# Designing a minibinder against a gamma-butyrobetaine hydroxylase-like domain

The target is a bacterial gamma-butyrobetaine hydroxylase-like N-terminal domain-containing protein, or one domain of it: MEYHVPKLITRNSQSELKIIWNDGKECLYSLRELRALCMCALCRHEITGERLVKIENIPEDINLTNIEIVGNYALSFTWTDNHSTGIYSYDYLRSLCKVSK

The starting binder has 92 residues: QLSAEELLHKYFKERMNDPFFRRQAKDFEMFLNYYHYLRKRFGSDREFRYRERKIMRSFEIALRTGDKKLFLKALAEFRRLRRRIARKYGLQ

This is the structural model for those sequences.
């Protein structure tokens, strides 16, 4: 079984995060889209799965103030809107990967 | 030193070949998020600790043995615990 683990996490631009994975794949993530895709109880209804946050309500200049590793399987992000309640599993982050060469 | 969250994620990943568990992947991700939040905020509450220990053990057993009924029961018990904590502390 293959586990996806980040080798490098870095800013790609003012609005993008780059993750290089242990298998060599490079993934770019829009920070605003990542914020919109938070799976925490404030962003997703726990029973229905309905998204409670819409992208138009997220500041265009949303950014990260902190990144923490959670249990060797996930990242926790702290955002400039003071949101910090979500974790993004490595599998989830990998599933959100936009193809890059 | 594996945390309870990390251990369950590992076992869940090992079940992804079973279509039942594969269909639970989104709900399981949401469970991990909510559990992480509750543990961070209410981890010193004795009732929470007692109940979450039992629920997490049930999840572990279910995922190690492939027991689908026990897995769904553990999810239901967690949702009850979440509602109980929400009422106790006035959360939404």
């Amino acid at each position: 079984m293959e586990y996806h683990v980040p080798k490098l996490i870095t800013r790609n631009s003012q609005s993008e995060l780059k993750i290089i994975w242990n298998d060599g794949k490079e993934c770019l993530y829009s920070l605003r889209e990542l914020r919109a895709l938070c799976m925490c109880a404030l962003c997703r209804h726990e029973i229905t799965g309905e998204r409670l946050v819409k992208i138009e309500n997220i500041p265009e200049d949303i950014n990260l103030t902190n990144i923490e590793i959670v249990g060797n399987y996930a990242l926790s992000f702290t955002w400039t809107d003071n949101h910090s309640t979500g974790i993004y599993s490595y599998d989830y982050l990998r599933s959100l990967c936009k193809v890059s060469k | 030193q594996l945390s309870a969250e990390e251990l369950l994620h590992k076992y869940f990943k090992e079940r992804m070949n079973d279509p039942f568990f594969r269909r639970q992947a989104k709900d399981f991700e949401m469970f991990l998020n909510y559990y992480h939040y509750l543990r961070k905020r209410f981890g010193s509450d004795r009732e929470f600790r007692y109940r979450e220990r039992k629920i997490m053990r049930s999840f572990e057993i279910a995922l190690r043995t492939g027991d689908k009924k026990l897995f769904l029961k553990a999810l239901a018990e967690f949702r009850r615990l979440r509602r109980r904590i929400a009422r106790k502390y006035g959360l939404q």

The target site offers nonpolar and aromatic side chains, including Met39, Tyr73 and Ile87, alongside the charged Arg44, Glu46 and Asp91. All structures here are predicted, and the binding outcomes are computed from them rather than measured.

Each round mutates the current lead, the best binder so far. At first that is the starting design, which has no reliable placement on the target.

## Round 1

Do threonine in place of Glu29 and tyrosine in place of Arg79 make a weaker predicted binder?

Result: Yes, it is predicted to be weaker. The mutations lie in helices 2 and 4, but neither design docks convincingly, so contacts cannot explain the difference. The starting design stays.

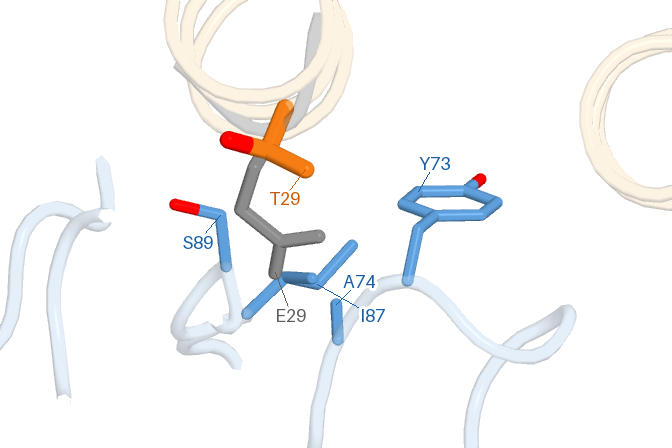
Threonine (orange) in place of Glu29 (gray), with the old binder laid onto the new pose and target Tyr73, Ala74, Ile87 and Ser89 in blue. In every panel, a dashed line is a polar contact in that particular model; the text counts only contacts that most of the models share.

## Round 2

Are aspartate in place of Glu5 and arginine in place of Lys13 neutral for predicted binding?

Result: No, they are predicted to be highly beneficial, and both carry forward. Helix 1 now has a defined seat. Asp5 rests against target Tyr73 and hydrogen-bonds to it, while Arg13 lies on target Tyr3 and forms a salt bridge with target Asp91. Both mutations preserve charge, so side-chain reach and shape probably matter, though neither can be credited alone.

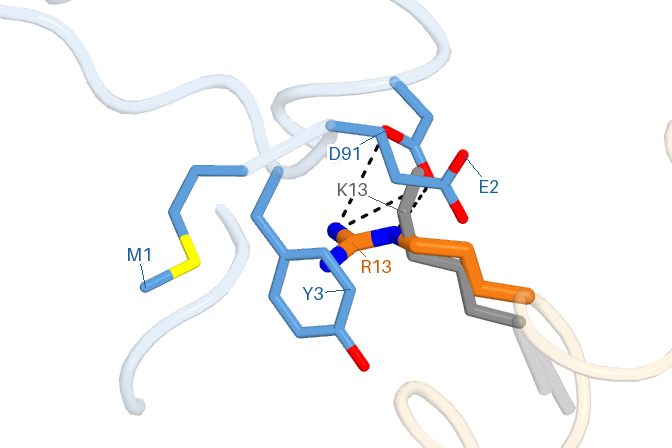
Arginine in place of Lys13, beside target Met1, Glu2, Tyr3 and Asp91.

## Round 3

Do tyrosine in place of Asp5, glycine in place of Arg13 and arginine in place of Tyr37 make the modelled binder stickier?

Result: No, it is modelled as far less sticky and is dropped. The old residues met target Tyr73, Tyr3, Asp91 and Thr85, whereas the variant has no dependable placement. Glycine cannot supply the salt bridge and may loosen helix 1, but any of the mutations could contribute.

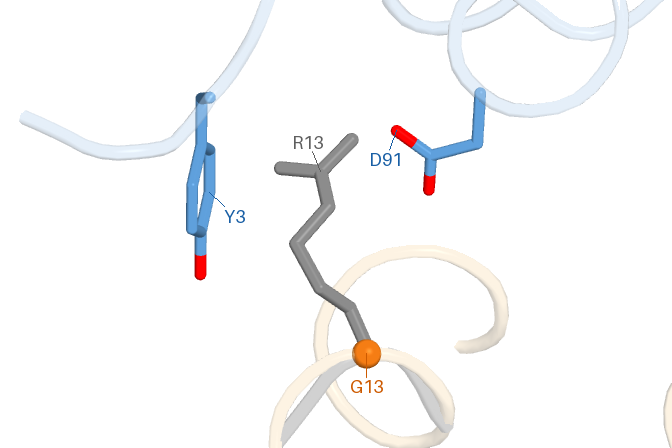
Glycine in place of Arg13, with the variant laid onto the earlier pose near target Tyr3 and Asp91.

## Round 4

With proline in place of Glu14, does the binder lose or gain predicted affinity?

Result: It loses a great deal of predicted affinity, and the current lead stays. Glu14 only grazes target Tyr3, yet the variant no longer docks reliably. The cause may be indirect, since proline lacks a backbone hydrogen-bond donor and could disturb helix 1 in this particular sequence.

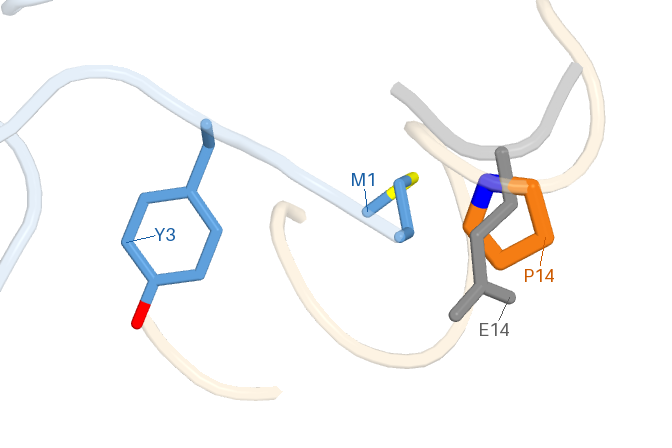
Proline in place of Glu14, near target Met1 and Tyr3.

## Round 5

Judge proline in place of Lys26: does predicted binding drop?

Result: No, predicted binding climbs, and Pro26 is kept. Lys26, in helix 2, leaned on target Met39 but held its positive charge close to target Arg44. Proline only brushes that methionine, so relief of charge repulsion is a likelier explanation than better packing.

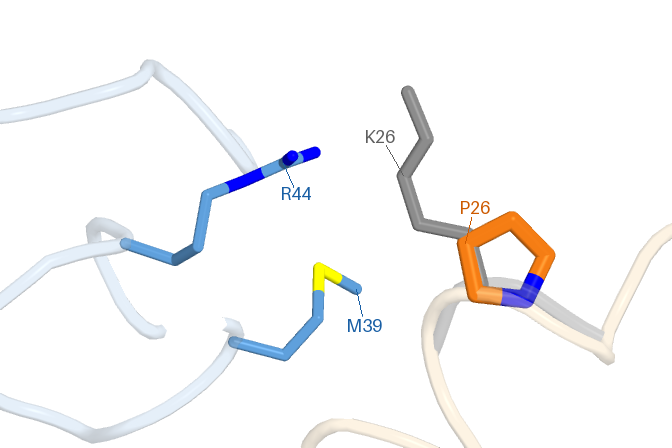
Proline in place of Lys26, beside target Met39 and Arg44.

## Round 6

Would you expect a weaker binder with threonine in place of Glu14 and proline in place of Asn33?

Result: Yes, it is predicted to be much weaker and is set aside. Glu14 hardly reached target Met1, but Asn33 nestled against target Met39, Cys40 and Ile87, hydrogen-bonding to the isoleucine's backbone. Proline cannot make that bond and may bend helix 2, which could explain why the placement becomes uncertain.

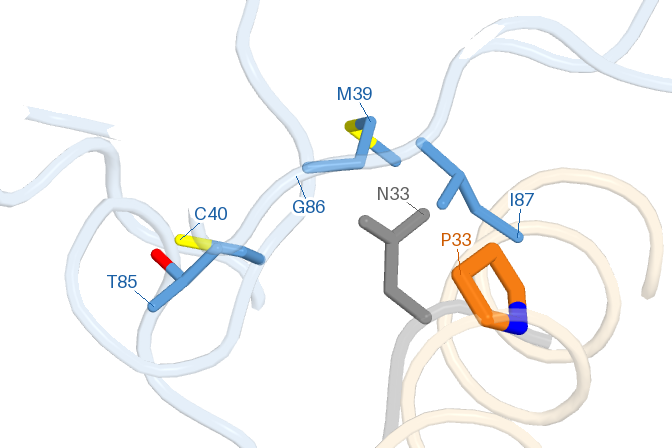
Proline in place of Asn33, with the variant laid onto the earlier pose near target Met39, Cys40 and Ile87.

## Round 7

Are lysine in place of Arg13 and lysine in place of Arg79 neutral for computed binding?

Result: No, they are computed to be very detrimental, so both arginines stay. Lys13 retains arginine's contacts with target Met1, Glu2 and Tyr3 and its salt bridge with target Asp91. Position 79 skims target Glu46 either way. The contacts do not explain this loss.

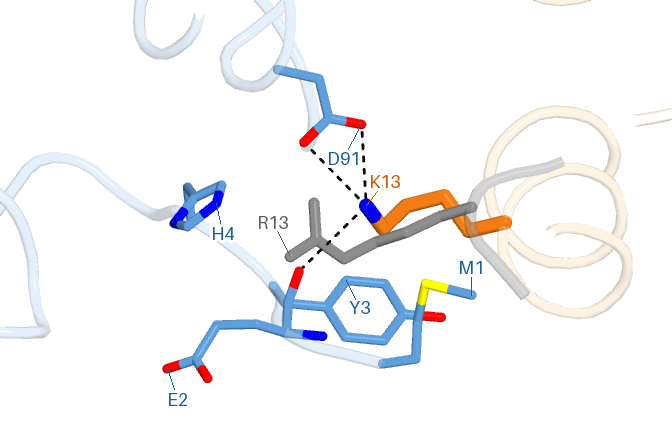
Lysine in place of Arg13, beside target Met1, Glu2, Tyr3 and Asp91.

## Round 8

Do tryptophan in place of Glu29 and tryptophan in place of Asn33 make the modelled binder stickier?

Result: No, it is modelled as far less sticky, and neither mutation is kept. Glu29 fitted against target Met39, Ser89 and Tyr92, hydrogen-bonding to the serine's side chain and backbone. Asn33, a helical turn away, bonded to the backbone of target Ile87. The variant finds no clear seat, plausibly because bulky rings cannot reproduce this close polar fit.

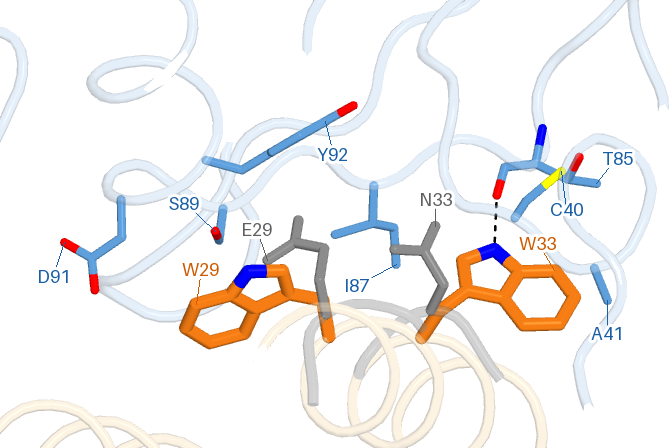
Tryptophan in place of both Glu29 and Asn33, near target Cys40, Ile87, Ser89 and Tyr92.

## Round 9

With isoleucine in place of Arg13 and tyrosine in place of Leu32, is predicted affinity lost or gained?

Result: Neither; predicted affinity is about the same, and the current lead stays. Ile13 touches target Asp91 but gives up the salt bridge and the contacts with the target's N-terminus. Tyr32 keeps contact with target Tyr73 and adds target Ser89. Elsewhere, binder Lys10 meets target Tyr3 and binder His36 hydrogen-bonds to target Tyr73. These gains may offset the losses.

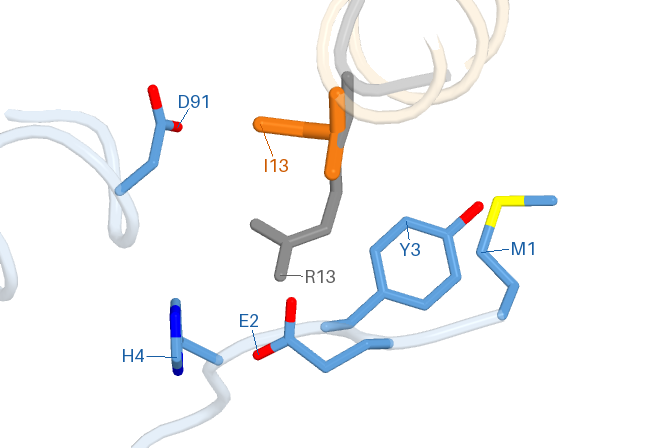
Isoleucine in place of Arg13, near target Met1, Glu2, Tyr3 and Asp91.

## Round 10

Judge phenylalanine in place of Leu32: does predicted binding drop?

Result: Yes, predicted binding drops, and Leu32 remains. Either side chain reaches from helix 2 to target Tyr73. Binder Lys10 gains contact with target Tyr3, while binder His9 loses its hydrogen bond to target Asp91. The ring may shift the neighboring interface, but the cause of the drop is unclear.

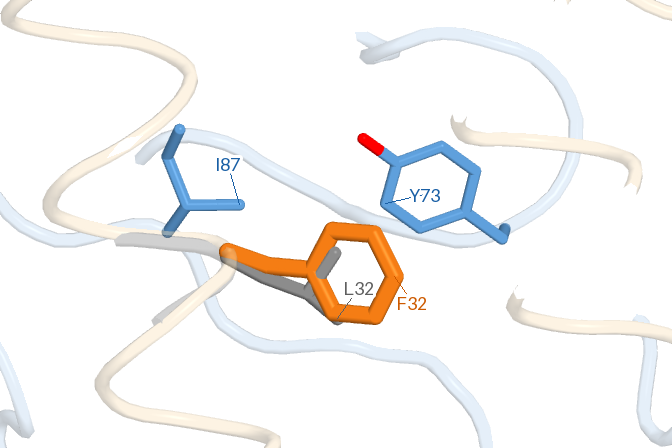
Phenylalanine in place of Leu32, beside target Tyr73 and Ile87.

## Round 11

Does leucine in place of His9 make a weaker predicted binder?

Result: Not weaker, just about equivalent in the prediction, so it is not adopted. Leucine preserves this helix 1 position's packing against target Tyr73 but cannot hydrogen-bond to target Asp91. That bond appears dispensable here, which also makes it a doubtful explanation for round 10.

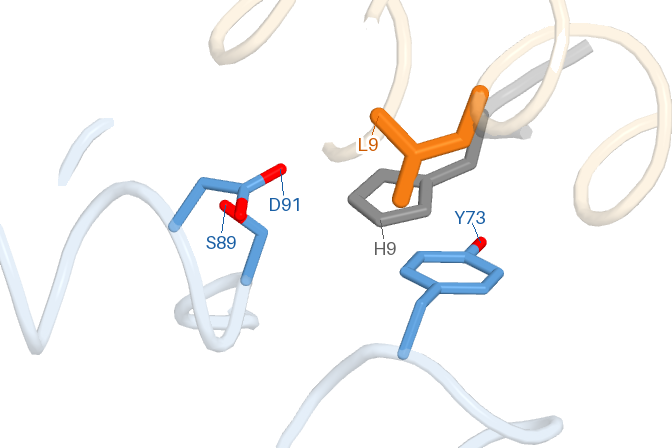
Leucine in place of His9, near target Tyr73, Ser89 and Asp91.

## Round 12

Are isoleucine in place of Asp5 and tryptophan in place of Asn33 neutral for predicted binding?

Result: No, they are predicted to be strongly detrimental and are discarded. The old residues hydrogen-bonded to target Tyr73 and Ile87, and the variant cannot be placed with confidence. Replacing Asn33 again accompanies a large loss, suggesting that its small amide matters, although it has not been mutated alone.

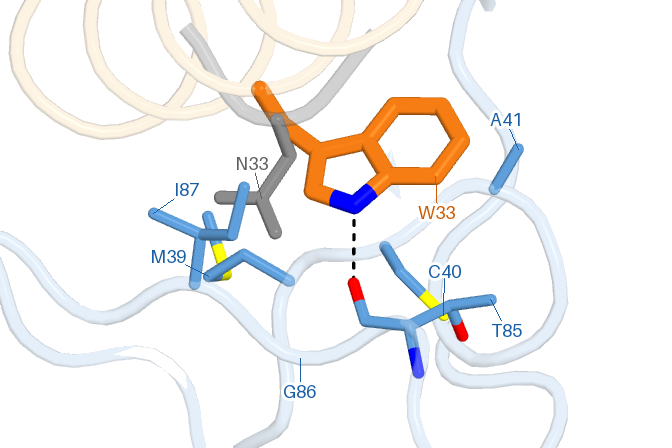
Tryptophan in place of Asn33, near target Met39, Cys40, Ala41 and Ile87.

## Round 13

Do leucine in place of Glu6 and glutamine in place of Glu29 make the modelled binder stickier?

Result: No, it is modelled as much less sticky, and both glutamates stay. Glu6 lay along target Gly71, Asn72 and Tyr73, bonding to the asparagine's backbone as leucine's side chain cannot. Glutamine resembles Glu29 in size but is uncharged and may suit target Ser89 less well. Either mutation could account for the loss of a reliable pose.

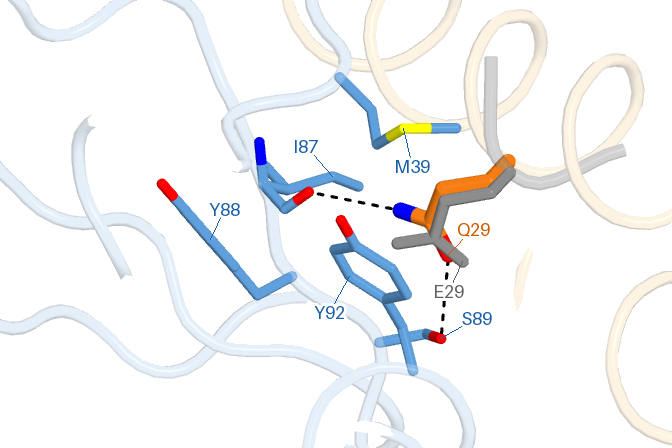
Glutamine in place of Glu29, near target Met39, Ser89 and Tyr92.

## Round 14

With proline in place of Asp5, leucine in place of His9 and glutamine in place of Arg49, is predicted affinity lost or gained?

Result: The binder gains predicted affinity, and all three carry forward. Pro5 and Leu9 present nonpolar surfaces to the ring of target Tyr73, giving up hydrogen bonds to it and to target Asp91. Position 49, in helix 3, has no lasting target contact before or after.

Elsewhere, binder Asp27 gains a salt bridge with target Arg44, and binder Met30 reaches target His45. Binder Glu6 leaves target Gly71 and moves its hydrogen bond from the backbone to the side chain of target Asn72, while binder Leu32 leaves target Tyr73. The benefit may come from this wider resettling, and no single mutation can claim it.

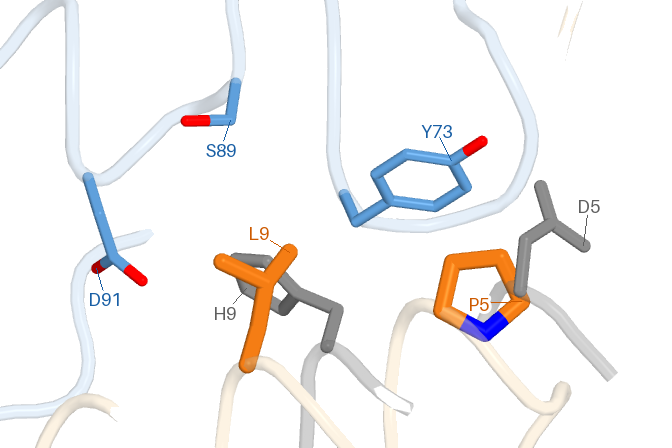
Leucine in place of His9 and proline in place of Asp5, near target Tyr73, Ser89 and Asp91.

## Round 15

Judge tryptophan in place of Met30: does predicted binding drop?

Result: Yes, predicted binding drops sharply, and Met30 stays. From helix 2, methionine spread across target Ala41, Arg44, His45 and Glu46, whereas tryptophan keeps only the last. A flexible chain seems to follow this loop better than a rigid ring. Binder Glu6 regains its bond to the backbone of target Asn72, which does not compensate.

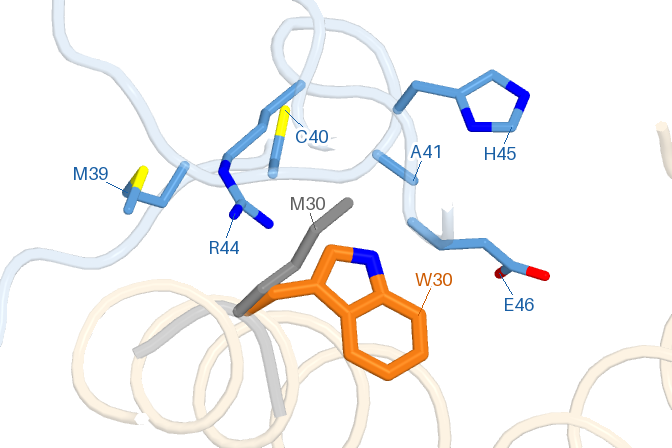
Tryptophan in place of Met30, beside target Ala41, Arg44, His45 and Glu46.

## Round 16

Would you expect a weaker binder with tyrosine in place of Glu29 and lysine in place of Tyr34?

Result: Yes, it is predicted to be far weaker, and the current lead stays. Glu29 hydrogen-bonded to target Ser89, while Tyr34 lay against target Ala41 and Glu46 and hydrogen-bonded to the latter. The variant has no trustworthy pose. This fits the earlier losses involving Glu29, though lysine could share the blame.

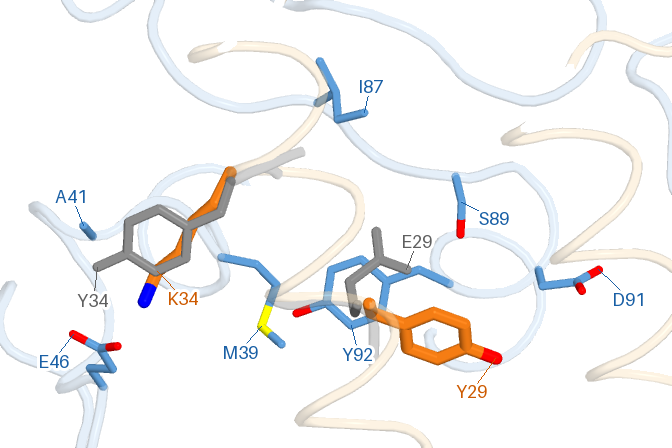
Tyrosine in place of Glu29 and lysine in place of Tyr34, near target Met39, Ala41, Glu46 and Ser89.

## Round 17

Are proline in place of Glu14 and glycine in place of Tyr34 neutral for predicted binding?

Result: No, they are predicted to be beneficial, and both are kept. Position 14 grazes target Met1 either way, and Gly34 abandons tyrosine's contacts with target Ala41 and Glu46, so contacts do not explain the gain. The same proline was very costly in round 4. Its effect apparently depends on Gly34 or on the mutations adopted in between.

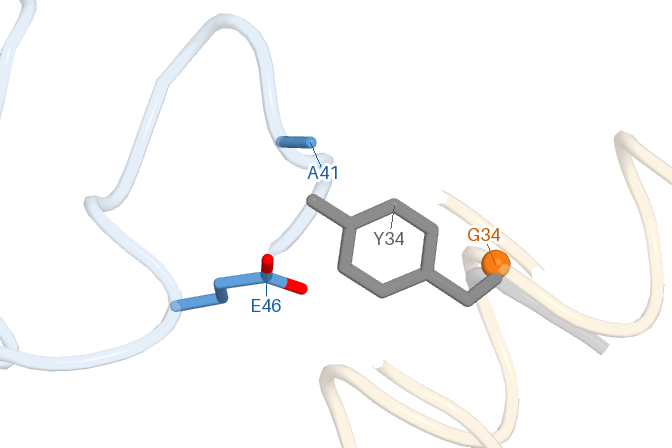
Glycine in place of Tyr34, near target Ala41 and Glu46.

## Round 18

Do glutamine in place of Met16, lysine in place of Leu32 and phenylalanine in place of Tyr37 make the modelled binder stickier?

Result: No, it is modelled as far less sticky and is dropped. Position 16 loses its packing against target Met1, as does binder Arg13 against target Asp91. Leu32 brushed target Ile87 and Ser89, and lysine brushes only the serine. Phe37 gains contact with target Thr85, but a looser fit along helix 1 may outweigh that.

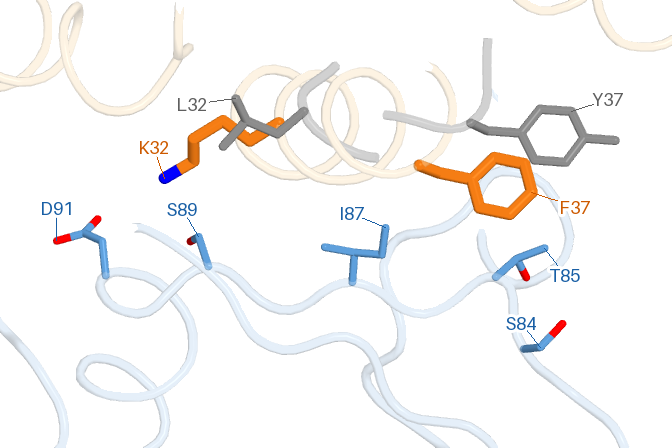
Lysine in place of Leu32 and phenylalanine in place of Tyr37, near target Thr85, Ile87 and Ser89.

## Round 19

With histidine in place of Pro26, arginine in place of Met30 and tyrosine in place of Leu32, is predicted affinity lost or gained?

Result: Much predicted affinity is lost, and the current lead stays. The variant no longer docks convincingly. Pro26 and Leu32 made only glancing contacts, while Met30 covered target Met39, Ala41, Arg44, His45 and Glu46. Losing methionine's fit is a plausible cause, as in round 15, and the new arginine may also repel target Arg44.

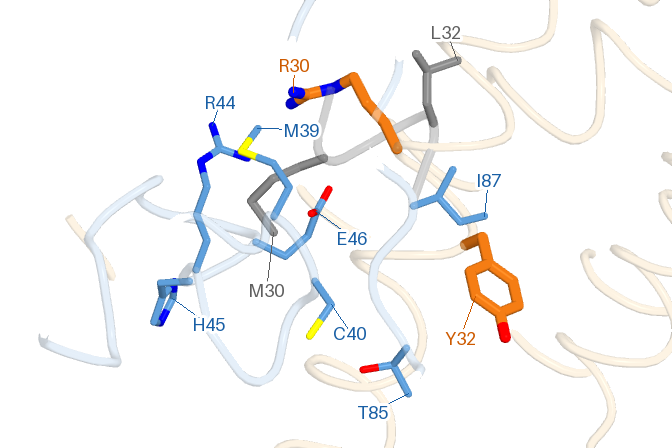
Arginine in place of Met30 and tyrosine in place of Leu32, near target Met39, Arg44, Glu46 and Ile87.

## The final design and what the target wants

The best design overall comes from round 17: QLSAPELLLKYFRPRMNDPFFRRQAPDFEMFLNGYHYLRKRFGSDREFQYRERKIMRSFEIALRTGDKKLFLKALAEFRRLRRRIARKYGLQ

It differs from the start by Pro5, Leu9, Arg13, Pro14, Pro26, Gly34 and Gln49. Its predicted binding is far better, and its interface is modelled with confidence.

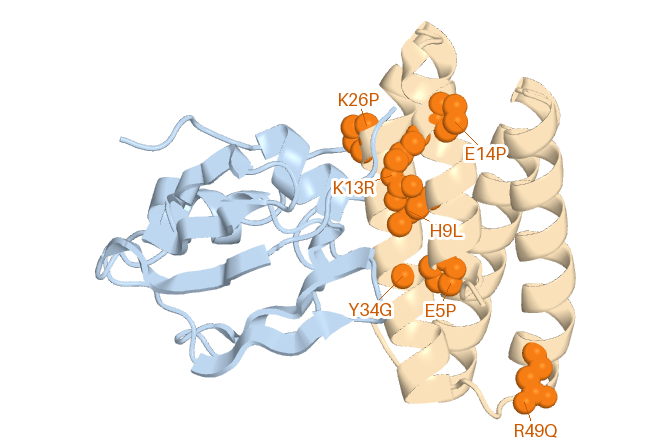
The whole final complex, with the target pale blue, the binder pale orange and side chains that differ from the start as orange spheres.

The predictions favor a helix 2 that fits closely against the target. It uses Glu29 to hydrogen-bond to target Ser89, a compact Asn33 to reach the backbone of target Ile87, and a flexible Met30 along the target loop from Met39 to Glu46. Of these, only Met30 was tested alone. Near target Arg44, the favored design has an uncharged residue at 26 and an acidic Asp27.

On helix 1, the predictions favor packing against target Tyr73, which nonpolar Pro5 and Leu9 can supply, with polar Glu6 at target Asn72 and Met16 against target Met1. Arg13 pairs with target Asp91, although isoleucine is tolerated there alongside binder Tyr32. On helix 4, Arg79 bonds to the backbone of target Glu46, while the untested Arg82 and Arg83 form salt bridges with it.

The predictions argue against bulky aromatics at binder positions 29, 30 and 33, phenylalanine at 32, lysine at 26, and lysines at 13 and 79 together. Proline needs judging case by case: the favored design carries it at 5, 14 and 26, yet it accompanies a large predicted loss at 33, and at 14 its effect depends on the rest of the sequence.